User: The target is the holo-[acyl-carrier-protein] synthase from the Terrabacteria group, and the starting binder is a nanobody.
Target sequence, numbered in order along the chain: MKGIGIDIIEIGRIKDAVNNYGEKFLRRVYSPTEIKYCTRQKAYRIPELAVRFAAKEAYSKAMGTGIKGFGRSNRGLEWQDIEIVNNQDGKPHLSFQGKILDNVQVSLSHSRDYAVASVYVES
Starting nanobody sequence, also numbered straight through rather than by an antibody scheme: QVQLVESGGGLVQPGRSLRLSCAASGYDISDYVNAWYRQAPGKQRELVASIIRGGSTVYADSVKGRFTISRDNGKNTVYLQMNSLKPEDTAVYYCNVGSPRYWGQGTQVTVSS

The two are predicted to dock like this:
């Protein structure tokens, strides 16, 4: 299967979610590895959290499955099944249920106000 | 079926070392994100260390510089070398793959005089 997904998100939306819901939001969306990667001196790196949020949405679009909402929806992929991990050079990779997917490429970028992610899935 | 079996825990004095092993079956550890977690009494389970293909690692601040995660793909085994152990390292240590999905049964580490 081939697919491409792109997602853009306001970084302020993620900042507000962290401020309003704290660890409840973070543990619902991100793995502990992702949270630790996005933390410096006990402060969250909000843009890095935002690009990973966008990457998970982009992956669900590339797969055509959607991702579960925060309400009562059971449709789509689980947030915690998708993990963005970085090699020593900082290059992002996507894992699904712990498996690093060699057929998936991910690119992350952000400005001051927006985070964008693109995901390419190759058969 | 995915199975993770931890070993190597025990009772040790502060300042000593232990090496934990996690023998994996049902999957190839080289294709996965592998991790160690720990849970002390009355506390939530916390990430200790994780490792991915290519050797990139993440450590909890409390163990950085003292603990080393590693793996032996030939033995399909993940290790945690724990040096300079402190009483606050006392916990049940769990091997993990595919957080939150697959966990071992845990091995007790107790650091006490």
The structures are modelled, and every verdict on binding comes from a computed estimate of the interface, not a measurement.
The first design puts threonine in place of Ile52. In the binder's CDR2, Ile52 packs against the target's Val85 and Ile100. Would swapping the baseline, meaning the best design so far, for this variant improve the predicted hit?

Expert: No, the prediction is a large setback, and the baseline stays as it was. The model can't place Thr52 reliably. Threonine is smaller and more polar than isoleucine, so it is probably a poorer partner for the greasy Val85 and Ile100.

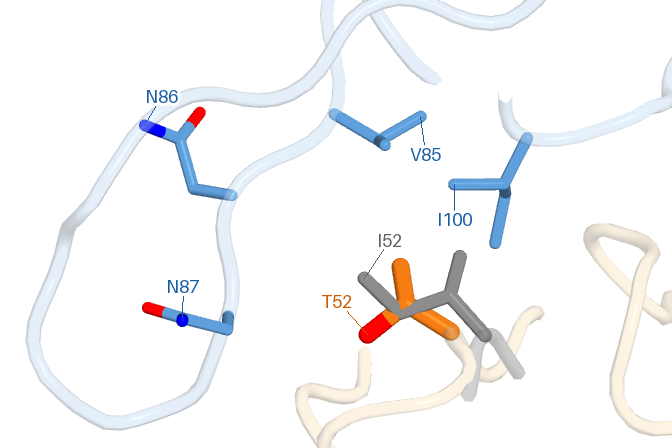
Threonine in place of the binder's Ile52, with the old side chain gray, the new one orange and the target's Val85, Asn86, Asn87 and Ile100 blue. Each close-up shows one of several predicted models, with close polar atoms joined by dashes; some don't hold up in repeat predictions, and the text doesn't count them.

User: Next come glutamate in place of Arg53 and glycine in place of Ser99. Arg53, in CDR2, forms a salt bridge with the target's Asp102, while Ser99, in CDR3, only grazes the target's Gln80. Is this design predicted to bind worse?

Expert: Yes, worse, so the baseline is kept. Glu53 finds no lasting partner on the target, and Gly99 makes only slight contact with the target's Gly98. The binder's Asp31 also stops packing on the target's Lys99. A likely factor is charge, since glutamate and Asp102 are both negative, but the two edits came together and can't be separated.

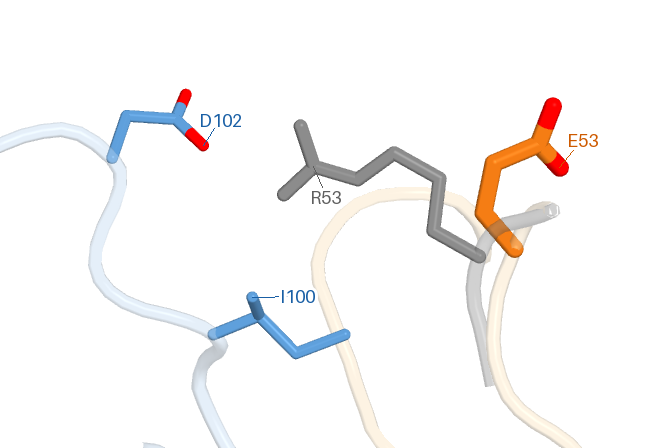
Glutamate in place of the binder's Arg53, shown with the target's Ile100 and Asp102.

User: What about arginine in place of Ser50? This CDR2 serine hydrogen-bonds to the target's Thr33. Can I order that without worrying about losing binding?

Expert: No, binding is predicted to drop sharply, and the baseline doesn't change. No trustworthy position emerges for Arg50. The edit stands alone, so the loss belongs to it. Arginine is far bulkier than serine, and the likely problem is that this spot has little space to spare.

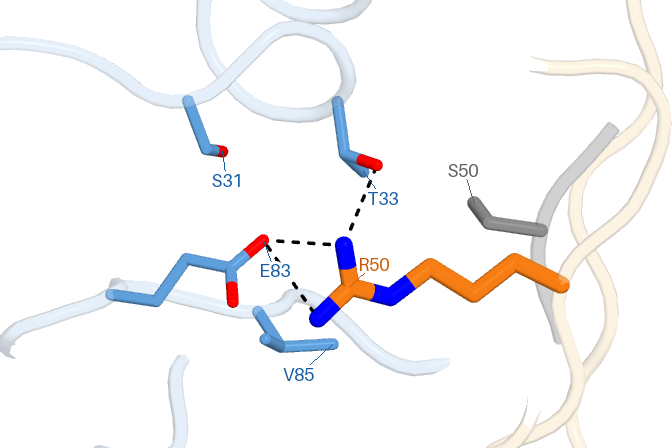
Arginine in place of the binder's Ser50, shown with the target's Ser31, Thr33, Glu83 and Val85.

User: Say we engineer isoleucine in place of Val58 and asparagine in place of Ser99. Val58, in CDR2, packs on the target's Thr33 and Lys36, and Ser99 still just grazes Gln80. Gain, loss, or no real change in predicted binding?

Expert: Gain. This design is predicted to bind better and becomes the new baseline. Ile58 packs on the target's Lys36 and Tyr37, and Asn99 lightly touches Ser31, Pro32 and Gln80. Isoleucine is a little larger and greasier than valine, which may help against Tyr37, but nothing here shows how much each edit contributes.

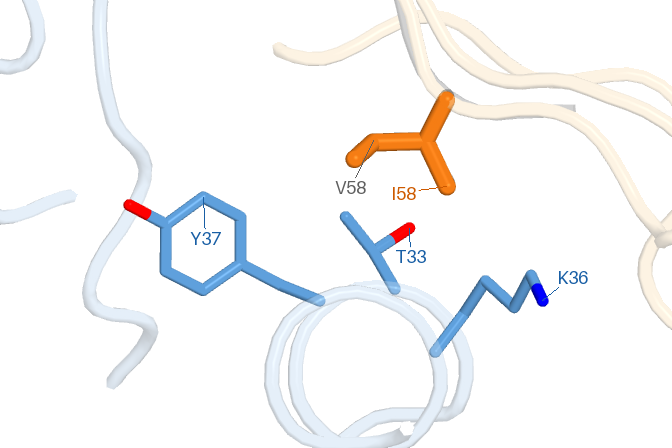
Isoleucine in place of the binder's Val58, shown with the target's Thr33, Lys36 and Tyr37.

User: On that new baseline, try tyrosine in place of Val33 and valine in place of Ile52. Val33, in CDR1, packs on the target's Val85 and shares a backbone-to-backbone hydrogen bond with Gly98. Ile52 now packs on Val85, Asn86 and Asn87. Would this variant improve the predicted hit?

Expert: No, it's a large predicted setback, and the baseline holds. Neither new residue settles into a dependable position. One edit adds a bulky ring and the other trims a side chain, so a poorer fit is plausible, but the pair doesn't reveal which change matters more.

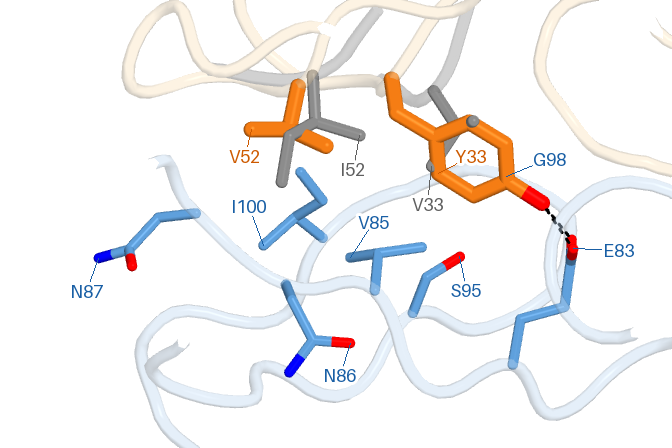
Tyrosine in place of the binder's Val33 and valine in place of its Ile52, shown with the target's Glu83, Val85, Asn86, Asn87, Ser95, Gly98 and Ile100.

User: Now leucine in place of Ser50, whose hydrogen bond to the target's Thr33 is still there. Is this one going to bind worse, by the prediction?

Expert: Yes, far worse, and the baseline stays. The model has no firm placement for Leu50. Leucine can't hydrogen-bond through its side chain, and it is also much larger than serine. Since arginine fails here too, despite being able to hydrogen-bond, bulk is the explanation that fits both.

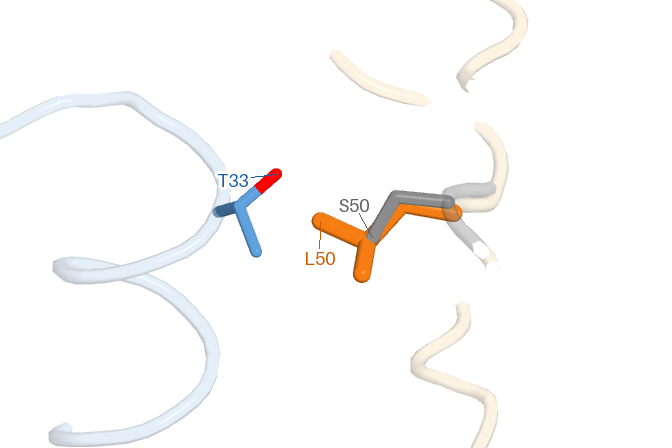
Leucine in place of the binder's Ser50, laid onto the earlier design's pose, with the target's Thr33.

User: Next, isoleucine in place of Tyr59 and leucine in place of Arg101. Tyr59, in CDR2, has only a glancing contact with the target's Lys36. Arg101, in CDR3, forms a salt bridge with Asp81 and packs on Gln97. Can I order this pair without worrying about predicted binding?

Expert: No, a steep drop is expected, so the baseline is unchanged. Ile59 touches Lys36 as lightly as tyrosine did, while Leu101 keeps only a faint contact with Gln97. The binder's Val33 also loses its packing on Val85. Leucine has no charge to offer Asp81, which is the likelier cause, though the edits weren't tested apart.

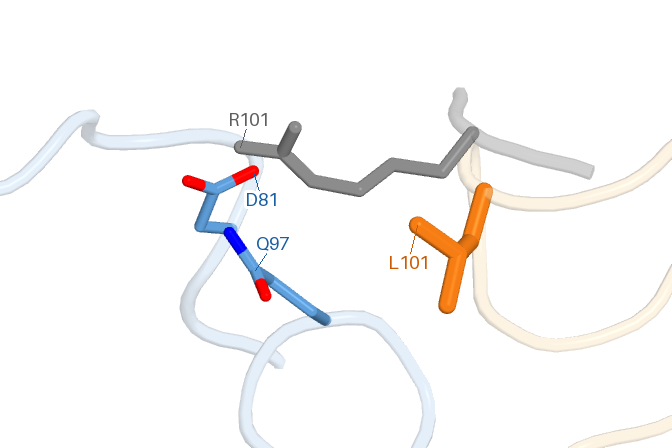
Leucine in place of the binder's Arg101, shown with the target's Asp81 and Gln97.

User: Say we engineer lysine in place of Ile52 and tyrosine in place of Arg101. Ile52 packs on the target's Val85, Asn86 and Asn87, and Arg101 pairs with Asp81 and packs on Gln97. Gain, loss, or no real change?

Expert: Loss, and a large one by the prediction. The baseline stays. Neither residue can be positioned with confidence. Lysine brings a charge to a spot beside Val85, and tyrosine gives up the charge that paired with Asp81. Either could plausibly hurt, and the design can't say which does.

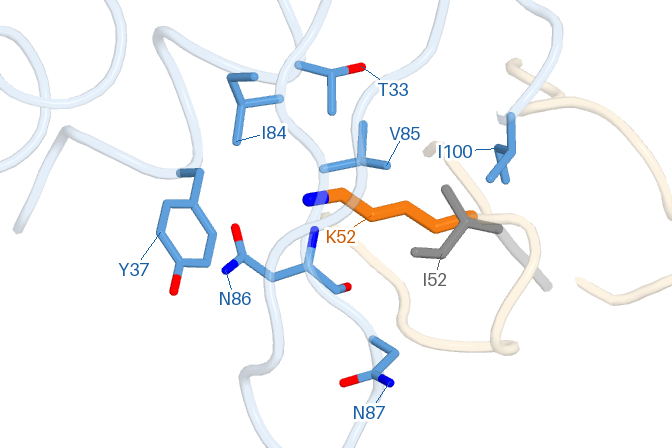
Lysine in place of the binder's Ile52, laid onto the earlier design's pose, with the target's Thr33, Tyr37, Ile84, Val85, Asn86, Asn87 and Ile100.

User: Turning to CDR1, take alanine in place of Asp31 and aspartate in place of Tyr32. Asp31 packs on the target's Lys99 and makes a backbone-to-backbone hydrogen bond with Ile100. Tyr32 packs on Gly98 and Lys99. Would this beat the baseline?

Expert: No, the model predicts a large setback, and the baseline remains. Both new residues lack a credible placement. The pair swaps a broad aromatic ring for a small acidic group and shortens its neighbor, so lost packing surface is a reasonable guess, with the blame undivided.

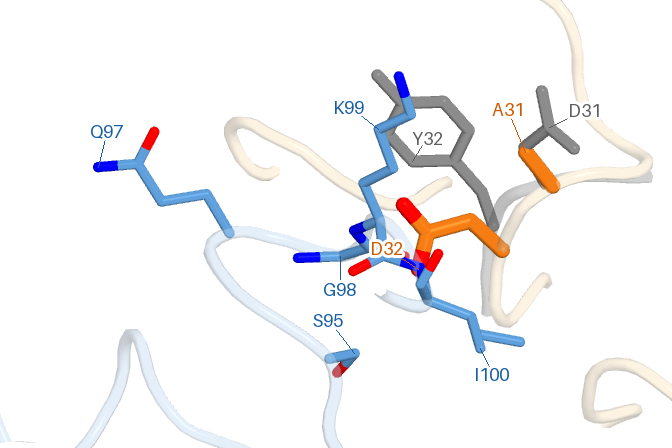
Alanine in place of the binder's Asp31 and aspartate in place of its Tyr32, laid onto the earlier design's pose, with the target's Ser95, Gln97, Gly98, Lys99 and Ile100.

User: Then leucine in place of Arg53, alone this time. Arg53 packs on the target's Ile100 and forms the salt bridge with Asp102. Is it predicted to bind worse?

Expert: Yes, worse, though not drastically, and the baseline is kept. Leu53 still packs on Ile100, but the salt bridge is gone, and Val33 elsewhere in the binder loses its packing on Val85. Leucine is uncharged, so the missing partner for Asp102 is the likely reason.

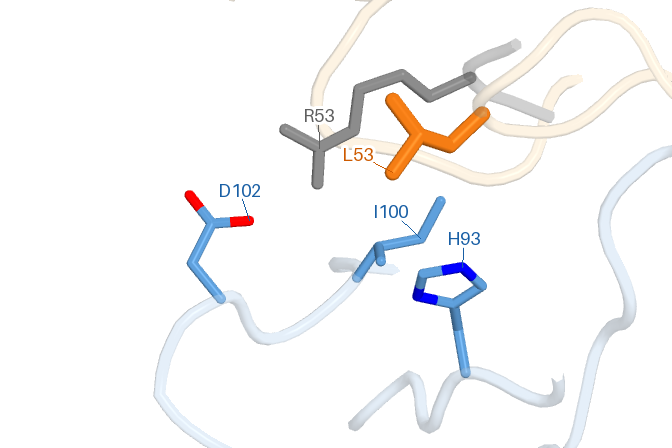
Leucine in place of the binder's Arg53, shown with the target's His93, Ile100 and Asp102.

User: How about tryptophan in place of Val33 and threonine in place of Asn99? Val33 packs on the target's Val85 and bonds backbone-to-backbone with Gly98, while Asn99 lightly touches Ser31, Pro32 and Gln80. Can I order it without worrying?

Expert: No, predicted binding falls heavily, and the baseline stands. The model is unsure where either residue goes. Tryptophan is much larger than valine, so crowding is a fair suspicion, but the threonine edit can't be cleared.

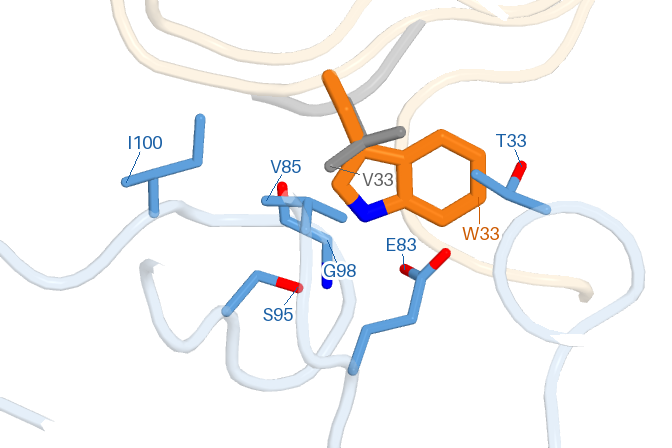
Tryptophan in place of the binder's Val33, laid onto the earlier design's pose, with the target's Thr33, Glu83, Val85, Ser95, Gly98 and Ile100.

User: Say we retry threonine in place of Ile52, now on the improved baseline, where Ile52 packs on the target's Val85, Asn86 and Asn87. Gain, loss, or no real change?

Expert: Loss, again a large one in the prediction, so the baseline is kept. As on the starting design, Thr52 has no reliable position. The edit is alone both times, which strengthens the inference that this spot needs more greasy bulk than threonine supplies.

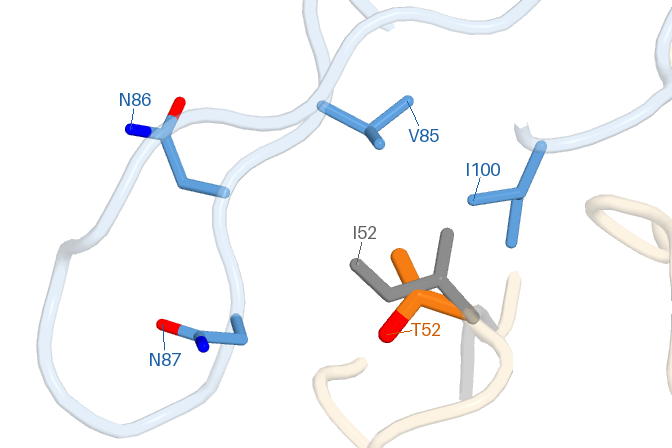
Threonine in place of the binder's Ile52 on the later baseline, shown with the target's Val85, Asn86, Asn87 and Ile100.

User: Next, lysine in place of Asp31 and arginine in place of Ser56. Asp31 packs on the target's Lys99 and bonds backbone-to-backbone with Ile100. Ser56, in CDR2, uses its side chain to hydrogen-bond to the backbone of Asn86, and packs on Asn87 and Gln88. Would this variant improve the predicted hit?

Expert: No, a large setback is predicted, and the baseline carries on. Neither side chain lands anywhere convincing. Lysine would put a positive charge near the target's positive Lys99, and arginine is much bulkier than serine. Both are plausible causes that this design can't rank.

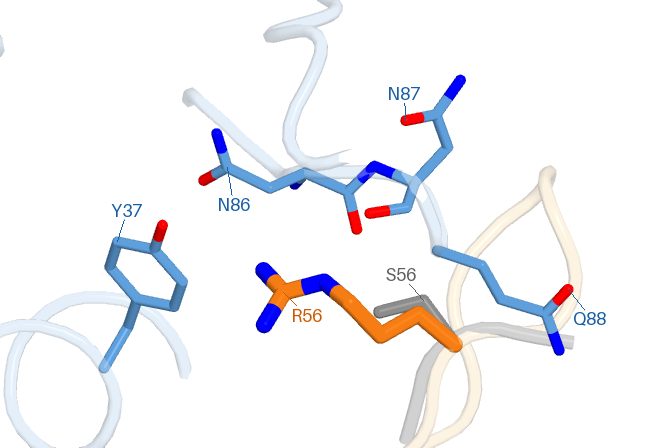
Arginine in place of the binder's Ser56, laid onto the earlier design's pose, with the target's Tyr37, Asn86, Asn87 and Gln88.

User: In CDR3, consider leucine in place of Asn99 and asparagine in place of Arg101. Asn99 has light contacts with the target's Ser31, Pro32 and Gln80, and Arg101 has its salt bridge to Asp81 and packing on Gln97. Will it bind worse, by the prediction?

Expert: Yes, far worse, and the baseline is retained. Leu99 packs on Ser31, and the binder's Gly55 gains a backbone hydrogen bond to Gln88, but Asn101 holds onto nothing and Val33 loses Val85. Asparagine is neutral, so losing the charge pair with Asp81 probably outweighs those gains, though the leucine may share the blame.

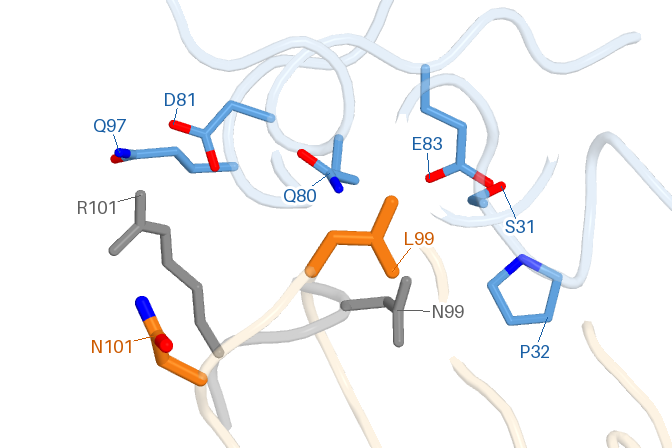
Leucine in place of the binder's Asn99 and asparagine in place of its Arg101, shown with the target's Ser31, Pro32, Gln80, Asp81, Glu83 and Gln97.

User: Now a single edit, aspartate in place of Gly55. This CDR2 glycine just brushes the target's Gln88. Can I order it without worrying about losing binding?

Expert: Yes, binding is predicted to improve, and this becomes the new baseline. Asp55 hydrogen-bonds to Gln88 through its backbone. Glycine's backbone could do the same, as the previous design shows, so the contacts don't explain why the aspartate side chain helps.

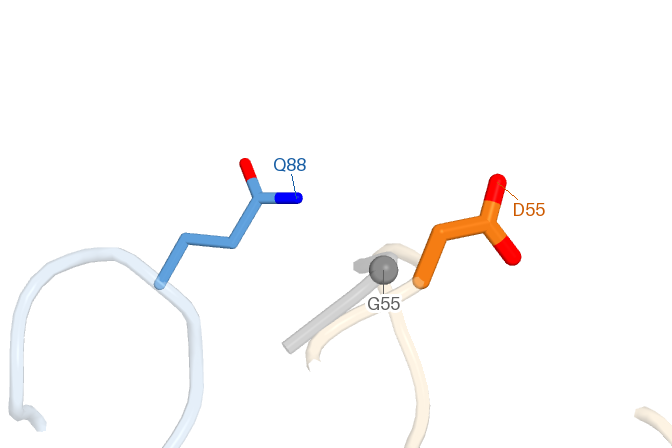
Aspartate in place of the binder's Gly55, shown with the target's Gln88.

User: Building on that, say we engineer threonine in place of Ser50 and arginine in place of Pro100. Ser50 hydrogen-bonds to the target's Thr33, and Pro100, in CDR3, packs on Gln80. Gain, loss, or no real change?

Expert: Gain. The design is predicted to bind better and is the new baseline. Thr50 keeps the hydrogen bond and also packs on Thr33, while Arg100 still packs on Gln80. Nearby, the binder's Asn99 now packs on Ser31 and hydrogen-bonds to the backbone of Gln80. Threonine keeps serine's hydroxyl and adds only a methyl group, a plausible benefit, but credit can't be split between the edits.

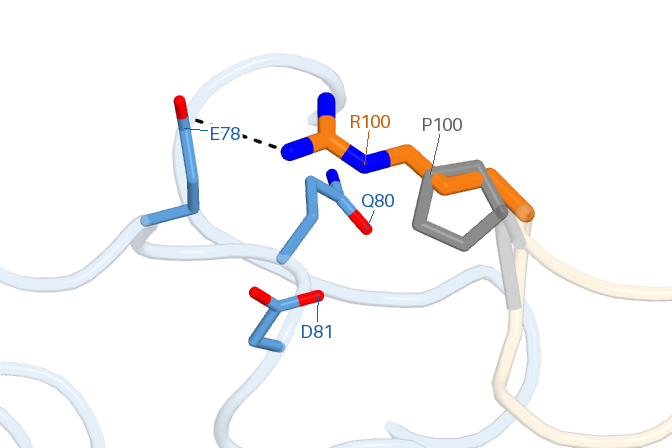
Arginine in place of the binder's Pro100, shown with the target's Glu78, Gln80 and Asp81.

User: Then phenylalanine in place of Val33 and leucine in place of Ser56. Val33 packs on the target's Val85 and Ile100 and bonds backbone-to-backbone with Gly98. Ser56 hydrogen-bonds to the backbone of Asn86 and packs on Asn87 and Gln88. Would this improve on the baseline?

Expert: No, a setback is predicted, so the baseline remains. Phe33 actually touches more, packing on Glu83, Val85, Ser95 and Ile100 with its backbone bond intact. Leu56, however, packs only on Asn87, and the binder's Asn99 loses Ser31. Leucine's side chain can't replace serine's hydrogen bond, which may be the cost, but the edits are not isolated.

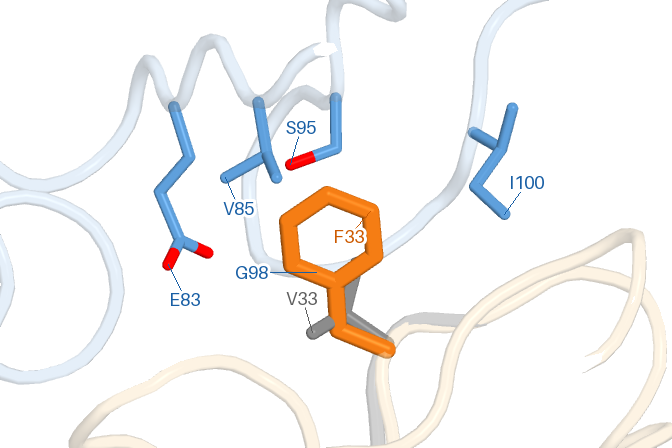
Phenylalanine in place of the binder's Val33, shown with the target's Glu83, Val85, Ser95, Gly98 and Ile100.

User: So which design is best overall?

Expert: The one with Thr50, Asp55, Ile58, Asn99 and Arg100, predicted to bind far better than the start.
Best design sequence: QVQLVESGGGLVQPGRSLRLSCAASGYDISDYVNAWYRQAPGKQRELVATIIRGDSTIYADSVKGRFTISRDNGKNTVYLQMNSLKPEDTAVYYCNVGNRRYWGQGTQVTVSS

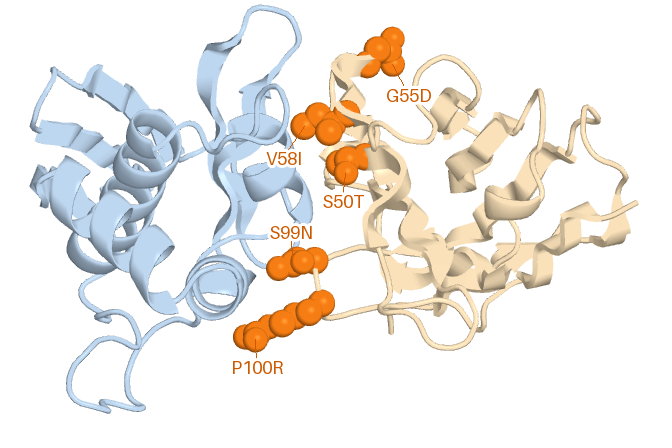
The whole complex, with the target pale blue, the binder pale orange and the side chains that differ from the start as orange spheres.

User: What does this target want from a binder, then?

Expert: The predictions favor a greasy, mid-sized side chain at binder position 52, against the target's Val85. Isoleucine serves, and threonine alone fails twice. Position 50 favors a small hydroxyl residue facing Thr33, with serine or threonine working and bulky arginine or leucine failing.

Positive charge suits the two acidic spots. Arg53 pairs with Asp102, and both glutamate and leucine do worse there. Arg101 pairs with Asp81, and every design that removes it falls far behind, though always alongside another edit.

Other lessons are softer. Valine at 33 looks safer than a large aromatic, and serine at 56 safer than arginine or leucine, but each was only changed in company. The same doubt covers Asp31 and Tyr32, which are best left alone. Isoleucine at 58, asparagine at 99 and arginine at 100 arrive in winning pairs, so their separate worth is unknown. Aspartate at 55 helps by itself, for reasons the contacts leave open.

Above all, avoid bulk at 50, polar swaps at 52 and loss of positive charge at 53, and treat new contacts with caution, since some designs gain them and are still predicted to bind worse.